# Substitutions in a nanobody against NifQ

The nanobody covered a largely helical surface of NifQ, a nitrogen fixation protein from Pseudomonadota. Acidic and basic side chains lay among aromatic ones, and the adjoining loops offered backbone groups for hydrogen bonding.

Target sequence: MSSTAPISDSVTSCHCRLIGAAAHRNDAVESVLARIIASWAYGQSVLPEWLGLGELEFHRMLHHHFPIIQPQSLLGYDHAPMCENNEEMDDLRKLLLNNRSQRSRSEHWLVEILIYGCLGKDHLWQDLGLWSRPDLSKLMADHFTPLYELNSKNMKWKKFLYKRLCETEGIYTCRAPSCEACADYSVCFGPED

Starting nanobody: QVQLVESGGGLVQAGGSLRLSCAASGSISRYNSSGWYRQAPGKQRELVAAIGLYGDIDYADSVKGRFTLSRDNAKNTVYLQMNSLKPEDTAVYYCNVEGARSYWGQGTQVTVSS

Here is the predicted structure of the unmutated complex.
Amino acid sequence: MSSTAPISDSVTSCHCRLIGAAAHRNDAVESVLARIIASWAYGQSVLPEWLGLGELEFHRMLHHHFPIIQPQSLLGYDHAPMCENNEEMDDLRKLLLNNRSQRSRSEHWLVEILIYGCLGKDHLWQDLGLWSRPDLSKLMADHFTPLYELNSKNMKWKKFLYKRLCETEGIYTCRAPSCEACADYSVCFGPED
Amino acid sequence: QVQLVESGGGLVQAGGSLRLSCAASGSISRYNSSGWYRQAPGKQRELVAAIGLYGDIDYADSVKGRFTLSRDNAKNTVYLQMNSLKPEDTAVYYCNVEGARSYWGQGTQVTVSS
């Protein structure tokens, strides 16, 4: 299952700086955040300003995981604004929080980042600025293990999450045979790989 | 598009206490953060205390142990209890919520006399 994106020298260099600044050696959450942040810093994801965390939480996350990074070195790109919180985002938040592996409190920041990735129009790993689909599979296996195990047929992640959301809202009699009937949410399923 | 109205500022002697209130025109629990900043004359605005979406509270080092932030979601109100006030706490205190945009109150003056 390989699908990859071209990785620019700028993104690779930024990623190296982030890894070098990581507070915890071999921390899986810091590894995935470093790729997301590096791509985001150079406009290679759909994530909005502050990764969707808001300015205060963005700085808290950065200080916690990458304390020697100068935040200004990451803030040159003109990102789209965050959107106002809405019911779809609240539903996704509840689903993701309920399915955390609980291996790291930083999973709360990942929840917010994943929500904004889900609002994009492409594959979730691309919209997050990850470098491959295996990167996303590892993120889900490490930090959202129950969802990873339930996606046993390796469905595209946005499609899978949206299907779970329909099931989790108690629309067990909402039986459009597929998630398309529940897709009156504005979240678009991405195209096939 | 939330409006924020601060109250509770005033003149107080050092060692005294004040309680600031910030009433919001709508739900504040849906914002990524809410809390208080302050700005003394000639200084940059600085964070005093803020509570995030998941309930974690940050305090500036200079106020830890003396100030307590709380939030009442039913009343859409954020409180700052300020104890053991010092002259260096003198500033205009601003309520803030941050979501897609940052929203600020008009500010309330706190003056601590020695």

All structures and binding outcomes described here were computed, and none was measured in an experiment. Numbering runs sequentially along each chain rather than by an antibody scheme. Each trial altered the best nanobody so far, called the parent, and was judged against it.

## Trial 1: Y54->Q and E98->Y

In CDR2, Y54 lay against target L97, H108 and E112, hydrogen bonding to the last. In CDR3, E98 touched target G54 and E55 and bonded to the E55 backbone. Replacing both was predicted to be strongly deleterious. No reliable binding pose emerged, and neither substitution could be blamed individually.

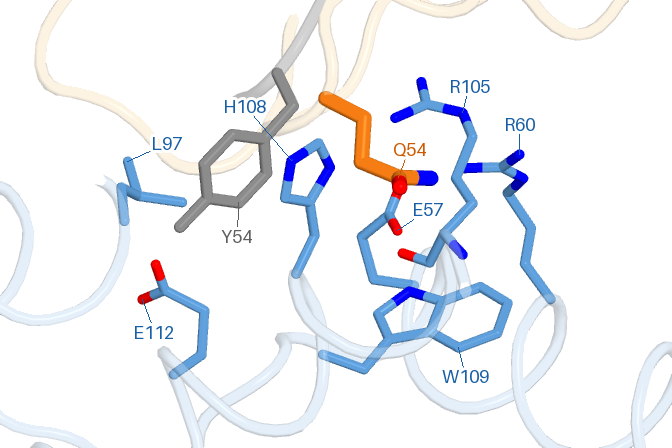
Y54->Q overlaid on the parent's pose near target L97, H108 and E112, with the old side chain gray, the new one orange and target residues blue. These views use one predicted model apiece and draw its polar contacts as dashes; a bond that most other predictions lack is treated as absent in the text.

## Trial 2: L53->Y and A100->V

Binder L53 touched target R93, while binder A100 rested on the target loop from M82 to E84. The pair was predicted to be highly deleterious, and the pose became uncertain. Either larger side chain might have crowded the interface.

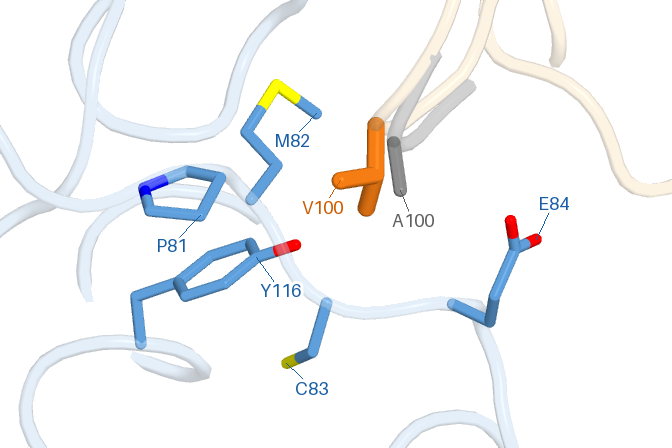
A100->V overlaid on the parent's pose beside target M82, C83 and E84.

## Trial 3: A100->R

Here only the alanine against target M82, C83 and E84 changed. The prediction was strongly deleterious, with no dependable pose. Position 100 may have had room only for a small side chain.

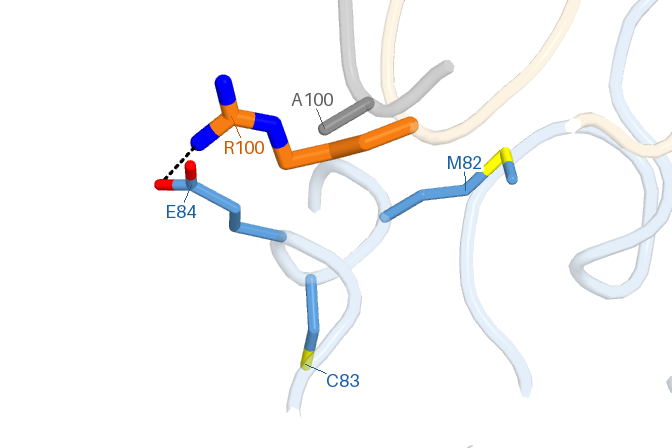
A100->R beside target M82, C83 and E84.

## Trial 4: Y103->N

Y103 in CDR3 hydrogen bonded to target E84. Asparagine was predicted to be deleterious. It made no lasting contact, probably because it was too short, and binder N32 also lost its hold on target L53.

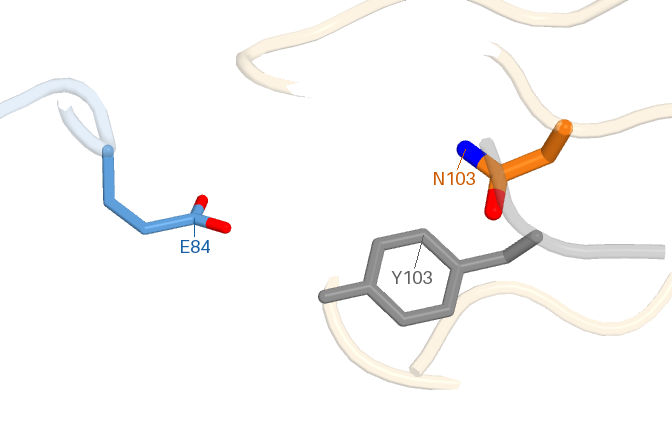
Y103->N near target E84.

## Trial 5: N32->R and Y54->R

N32 in CDR1 touched target L53 and bonded to its backbone, while binder Y54 met target L97, H108 and E112. Two arginines were predicted to be severely deleterious. The nanobody could not be placed reliably, leaving the cause unresolved.

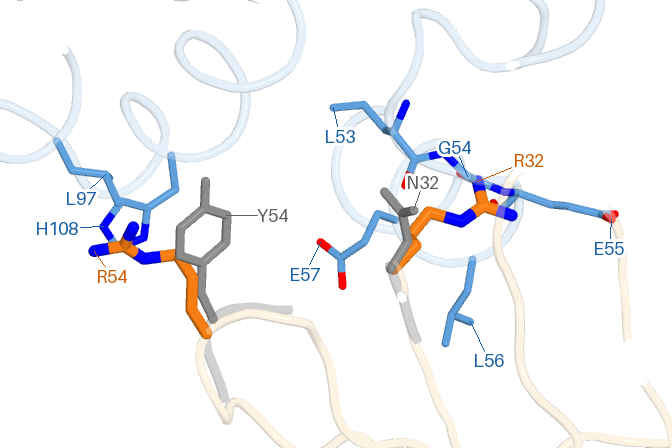
N32->R and Y54->R overlaid on the parent's pose near target L53, L97 and H108.

## Trial 6: G99->R

G99 in CDR3 only grazed target M82. Arginine was predicted to be beneficial and was carried forward. It lay against target N85 and formed a salt bridge with E112, which apparently outweighed the nearby positive charge of target R93. The pose shifted, bringing binder L53 onto target E57 and W109 and drawing binder Y54 off target L97 and H108.

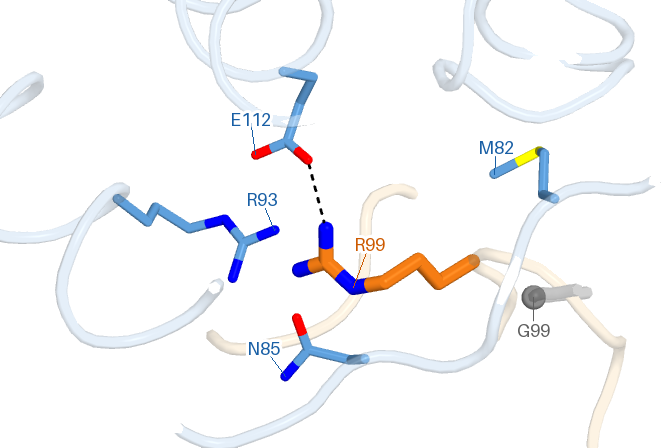
G99->R among target M82, N85, R93 and E112.

## Trial 7: I51->V and R99->Y

I51 in CDR2 scarcely reached target R60, whereas binder R99 engaged target N85 and E112. Predicted to be beneficial, both substitutions entered the parent.

Valine remained marginal, but tyrosine nestled against target M82 and N85 and hydrogen bonded to Y116. A neutral ring may have filled this space without repelling target R93, although neither substitution was tested alone.

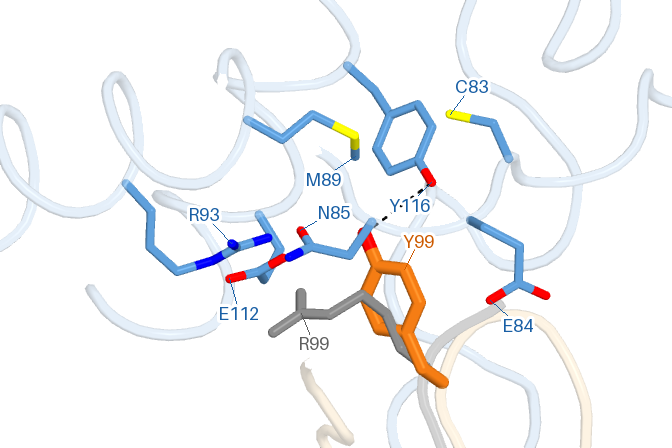
R99->Y among target N85, R93, E112 and Y116.

## Trial 8: Y54->K

Binder Y54 now touched target H64, R105, S106 and W109, hydrogen bonding to H64 and, through its own backbone, to R105. Lysine was predicted to be strongly deleterious. It kept both bonds but packed only against R105 and W109. The salt bridge from binder D56 to target R105 and the bond from binder Y99 to target Y116 also disappeared, so the cost may have spread across the interface.

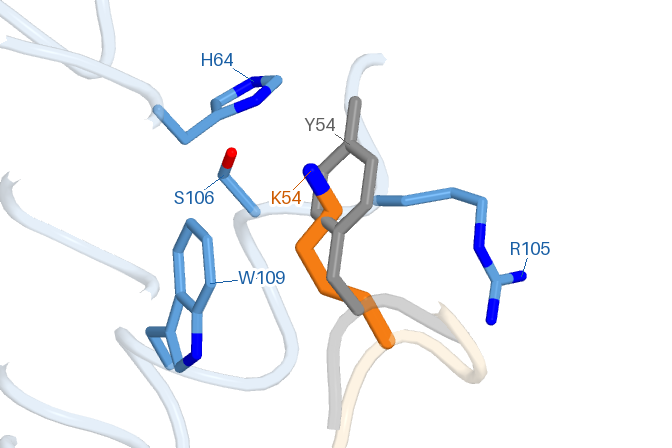
Y54->K beside target H64, R105, S106 and W109.

## Trial 9: Y99->G

Binder Y99 contacted target M82, N85 and Y116. A return to glycine was predicted to be highly deleterious. Only a faint contact with M82 remained and the pose moved, suggesting that the ring had anchored CDR3.

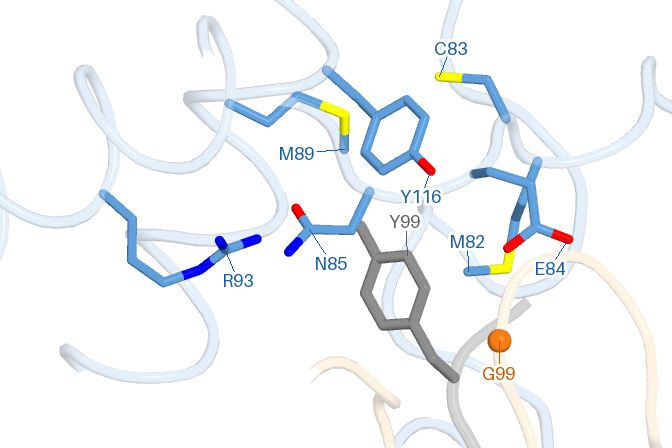
Y99->G near target M82, N85 and Y116.

## Trial 10: N32->T and Y54->W

Binder N32 bonded to the backbone of target L53, and binder Y54 occupied the patch around target H64 and W109. The combined effect was predicted to be strongly deleterious. No convincing pose remained to show whether threonine's shorter reach or tryptophan's bulk was responsible.

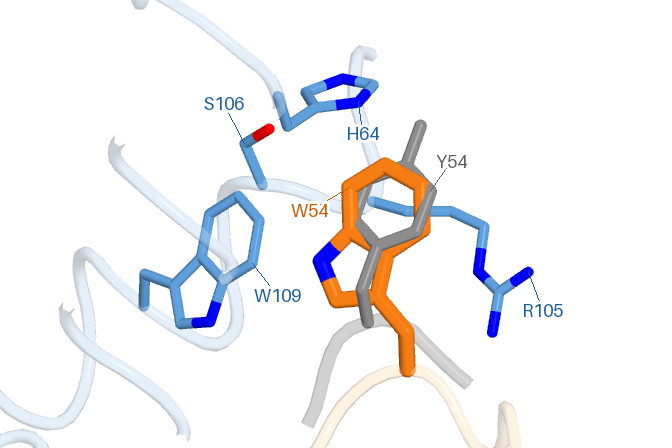
Y54->W beside target H64, R105, S106 and W109.

## Trial 11: D56->T

D56 in CDR2 formed a salt bridge with target R105. Threonine was predicted to be deleterious. It hardly reached the arginine, and the lost charge pairing was the likely reason.

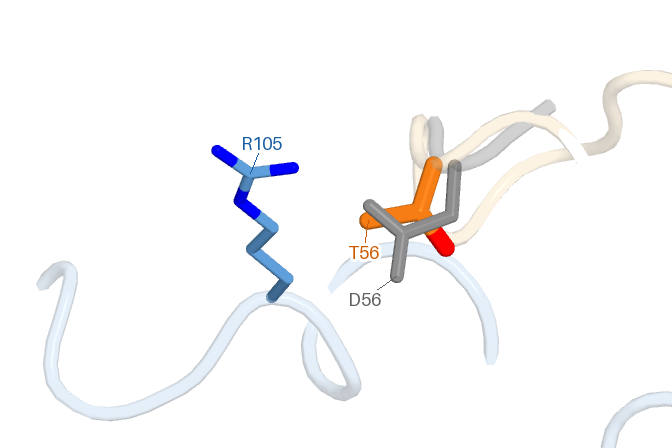
D56->T near target R105.

## Trial 12: S29->F and Y54->M

S29 in CDR1 brushed target N85, while binder Y54 met target H64, R105, S106 and W109. Together the substitutions were predicted to be severely deleterious. Phenylalanine found no stable partner, and methionine gave up the H64 hydrogen bond and the S106 contact. Either change could have contributed.

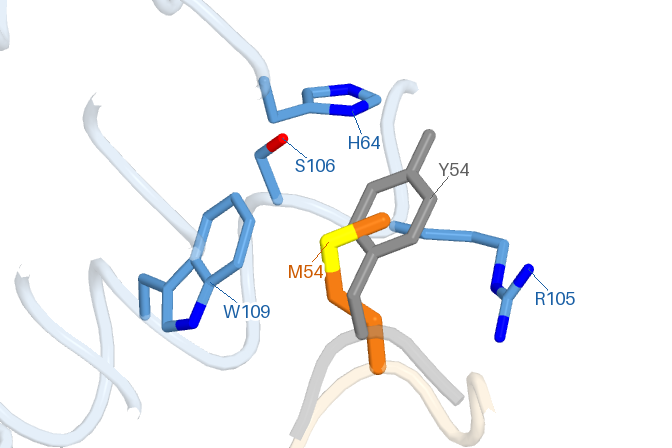
Y54->M beside target H64, R105, S106 and W109.

## Trial 13: N32->F and R101->Y

Binder N32 held the backbone of target L53, and R101 in CDR3 lightly touched target E84. This variant was predicted to be strongly deleterious. Tyrosine settled against E84, but phenylalanine made no steady contact and the pose shifted. Losing asparagine's hydrogen-bonding amide was one plausible cause.

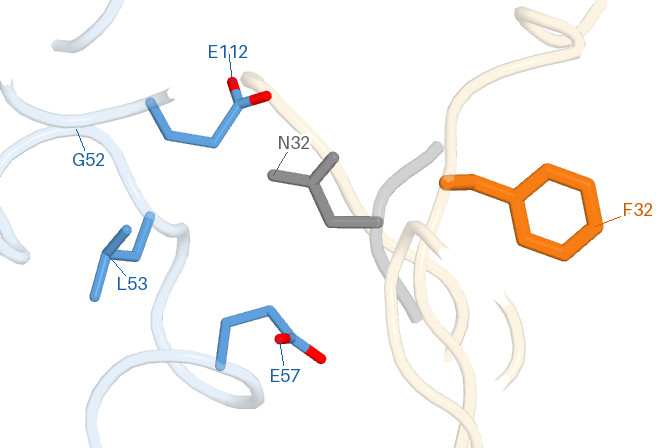
N32->F near target G52, L53 and E57.

## Trial 14: Y54->K and S102->K

Binder Y54 sat against target H64, R105, S106 and W109, whereas S102 in CDR3 had no consistent partner. The two lysines were predicted to be beneficial, and both were retained.

Binder K54 touched target R105 and W109, while binder K102 packed against target E55 and formed a salt bridge with it. Because Y54->K alone had fared badly in the same parent, the improvement pointed to S102->K. Its charge may also have eased repulsion between binder E98 and target E55.

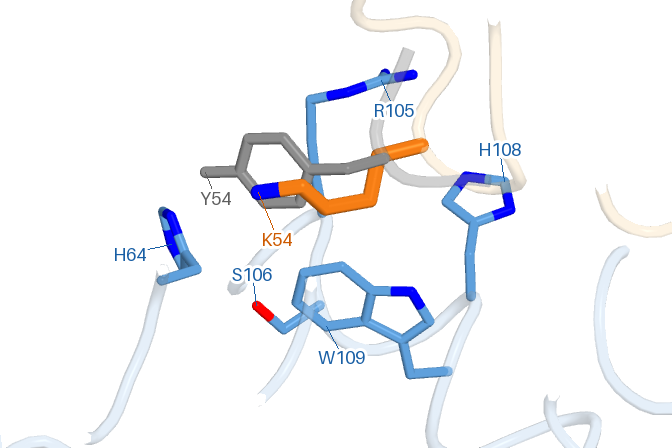
Y54->K among target H64, R105, H108 and W109.

## Trial 15: K54->Y and Y99->G

Binder K54 contacted target R105 and W109, and binder Y99 now spanned target M82, E84, N85, M89 and Y116. Reverting both was predicted to be deleterious. The restored tyrosine bonded to the target backbone at R105, S106 and H108, but glycine merely grazed M82. As trial 9 suggested, the loss at position 99 probably dominated.

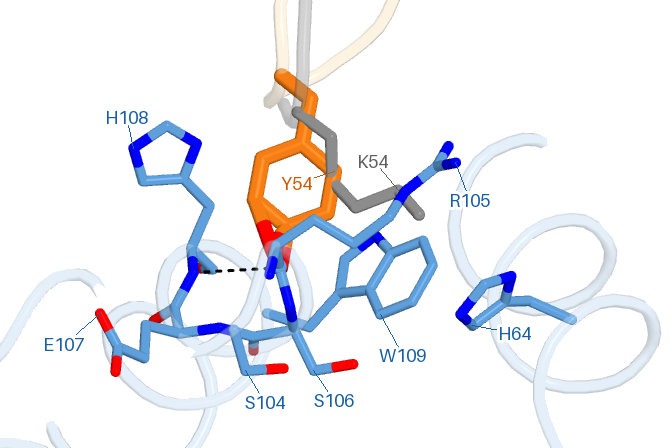
K54->Y beside target R105, S106, H108 and W109.

## Trial 16: K102->N

Binder K102 was paired with target E55. Asparagine in its place was predicted to be strongly deleterious. It only skimmed target E55 and L56, and binder A100 and Y103 lost their contacts with target E84. The salt bridge therefore seemed to steady much of CDR3.

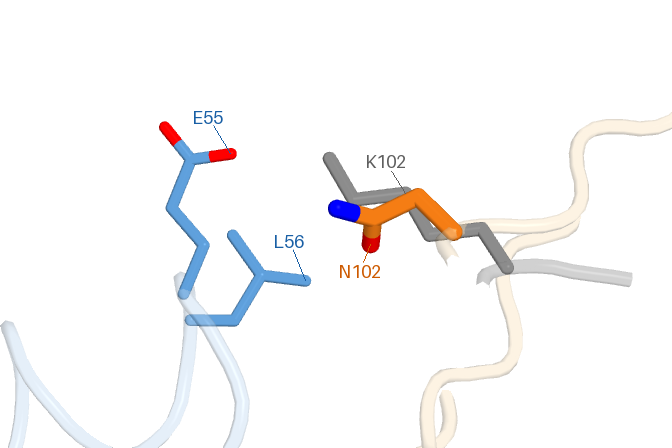
K102->N near target E55 and L56.

## Trial 17: I57->Y and Y103->F

I57 in CDR2 made a glancing contact with target R60, and binder Y103 bonded to target E84. The pair was predicted to be neutral, and the parent was kept. Neither new ring contacted the target steadily. The hydroxyl at position 103 thus appeared dispensable here, hinting that the penalty in trial 4 involved losing the ring.

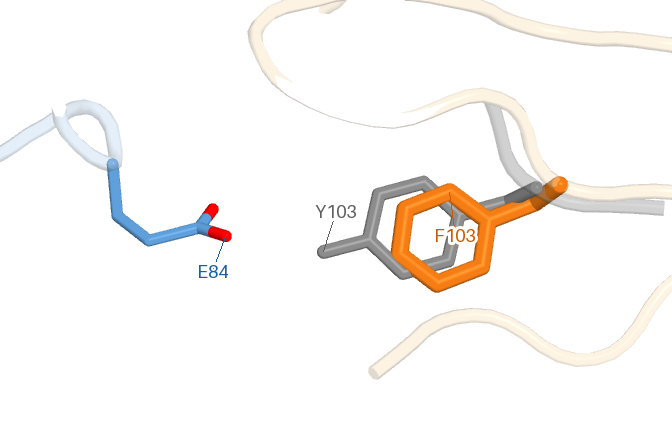
Y103->F near target E84.

## The final design and the target's preferences

The best design came from trial 14 and differed from the start by I51->V, Y54->K, G99->Y and S102->K. Its predicted binding was far better, and its interface was modelled with confidence.

Final nanobody: QVQLVESGGGLVQAGGSLRLSCAASGSISRYNSSGWYRQAPGKQRELVAAVGLKGDIDYADSVKGRFTLSRDNAKNTVYLQMNSLKPEDTAVYYCNVEYARKYWGQGTQVTVSS

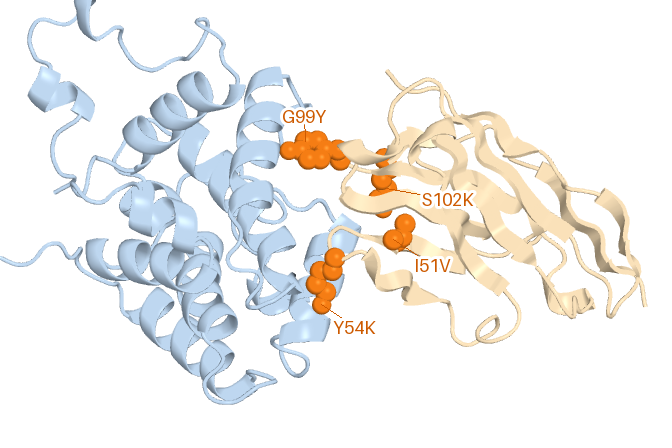
The final complex, with the target pale blue, the binder pale orange and side chains that differ from the start as orange spheres.

The predictions favored a CDR3 with tyrosine at 99, reaching target M82, N85 and Y116, and lysine at 102, opposite target E55. A small residue at 100 and possibly an aromatic one at 103 suited the target loop around E84. Binder N32 and E98 bonded to the target backbone, although neither was varied alone.

In CDR2, the favored design kept leucine at 53 against target W109 and aspartates at 56 and 58 beside target R60. Position 54 accommodated tyrosine, or lysine when K102 accompanied it. The predictions argued against glycine at 99, arginine at 100 and removing the charge at 56 or 102 and, less certainly, against replacing N32.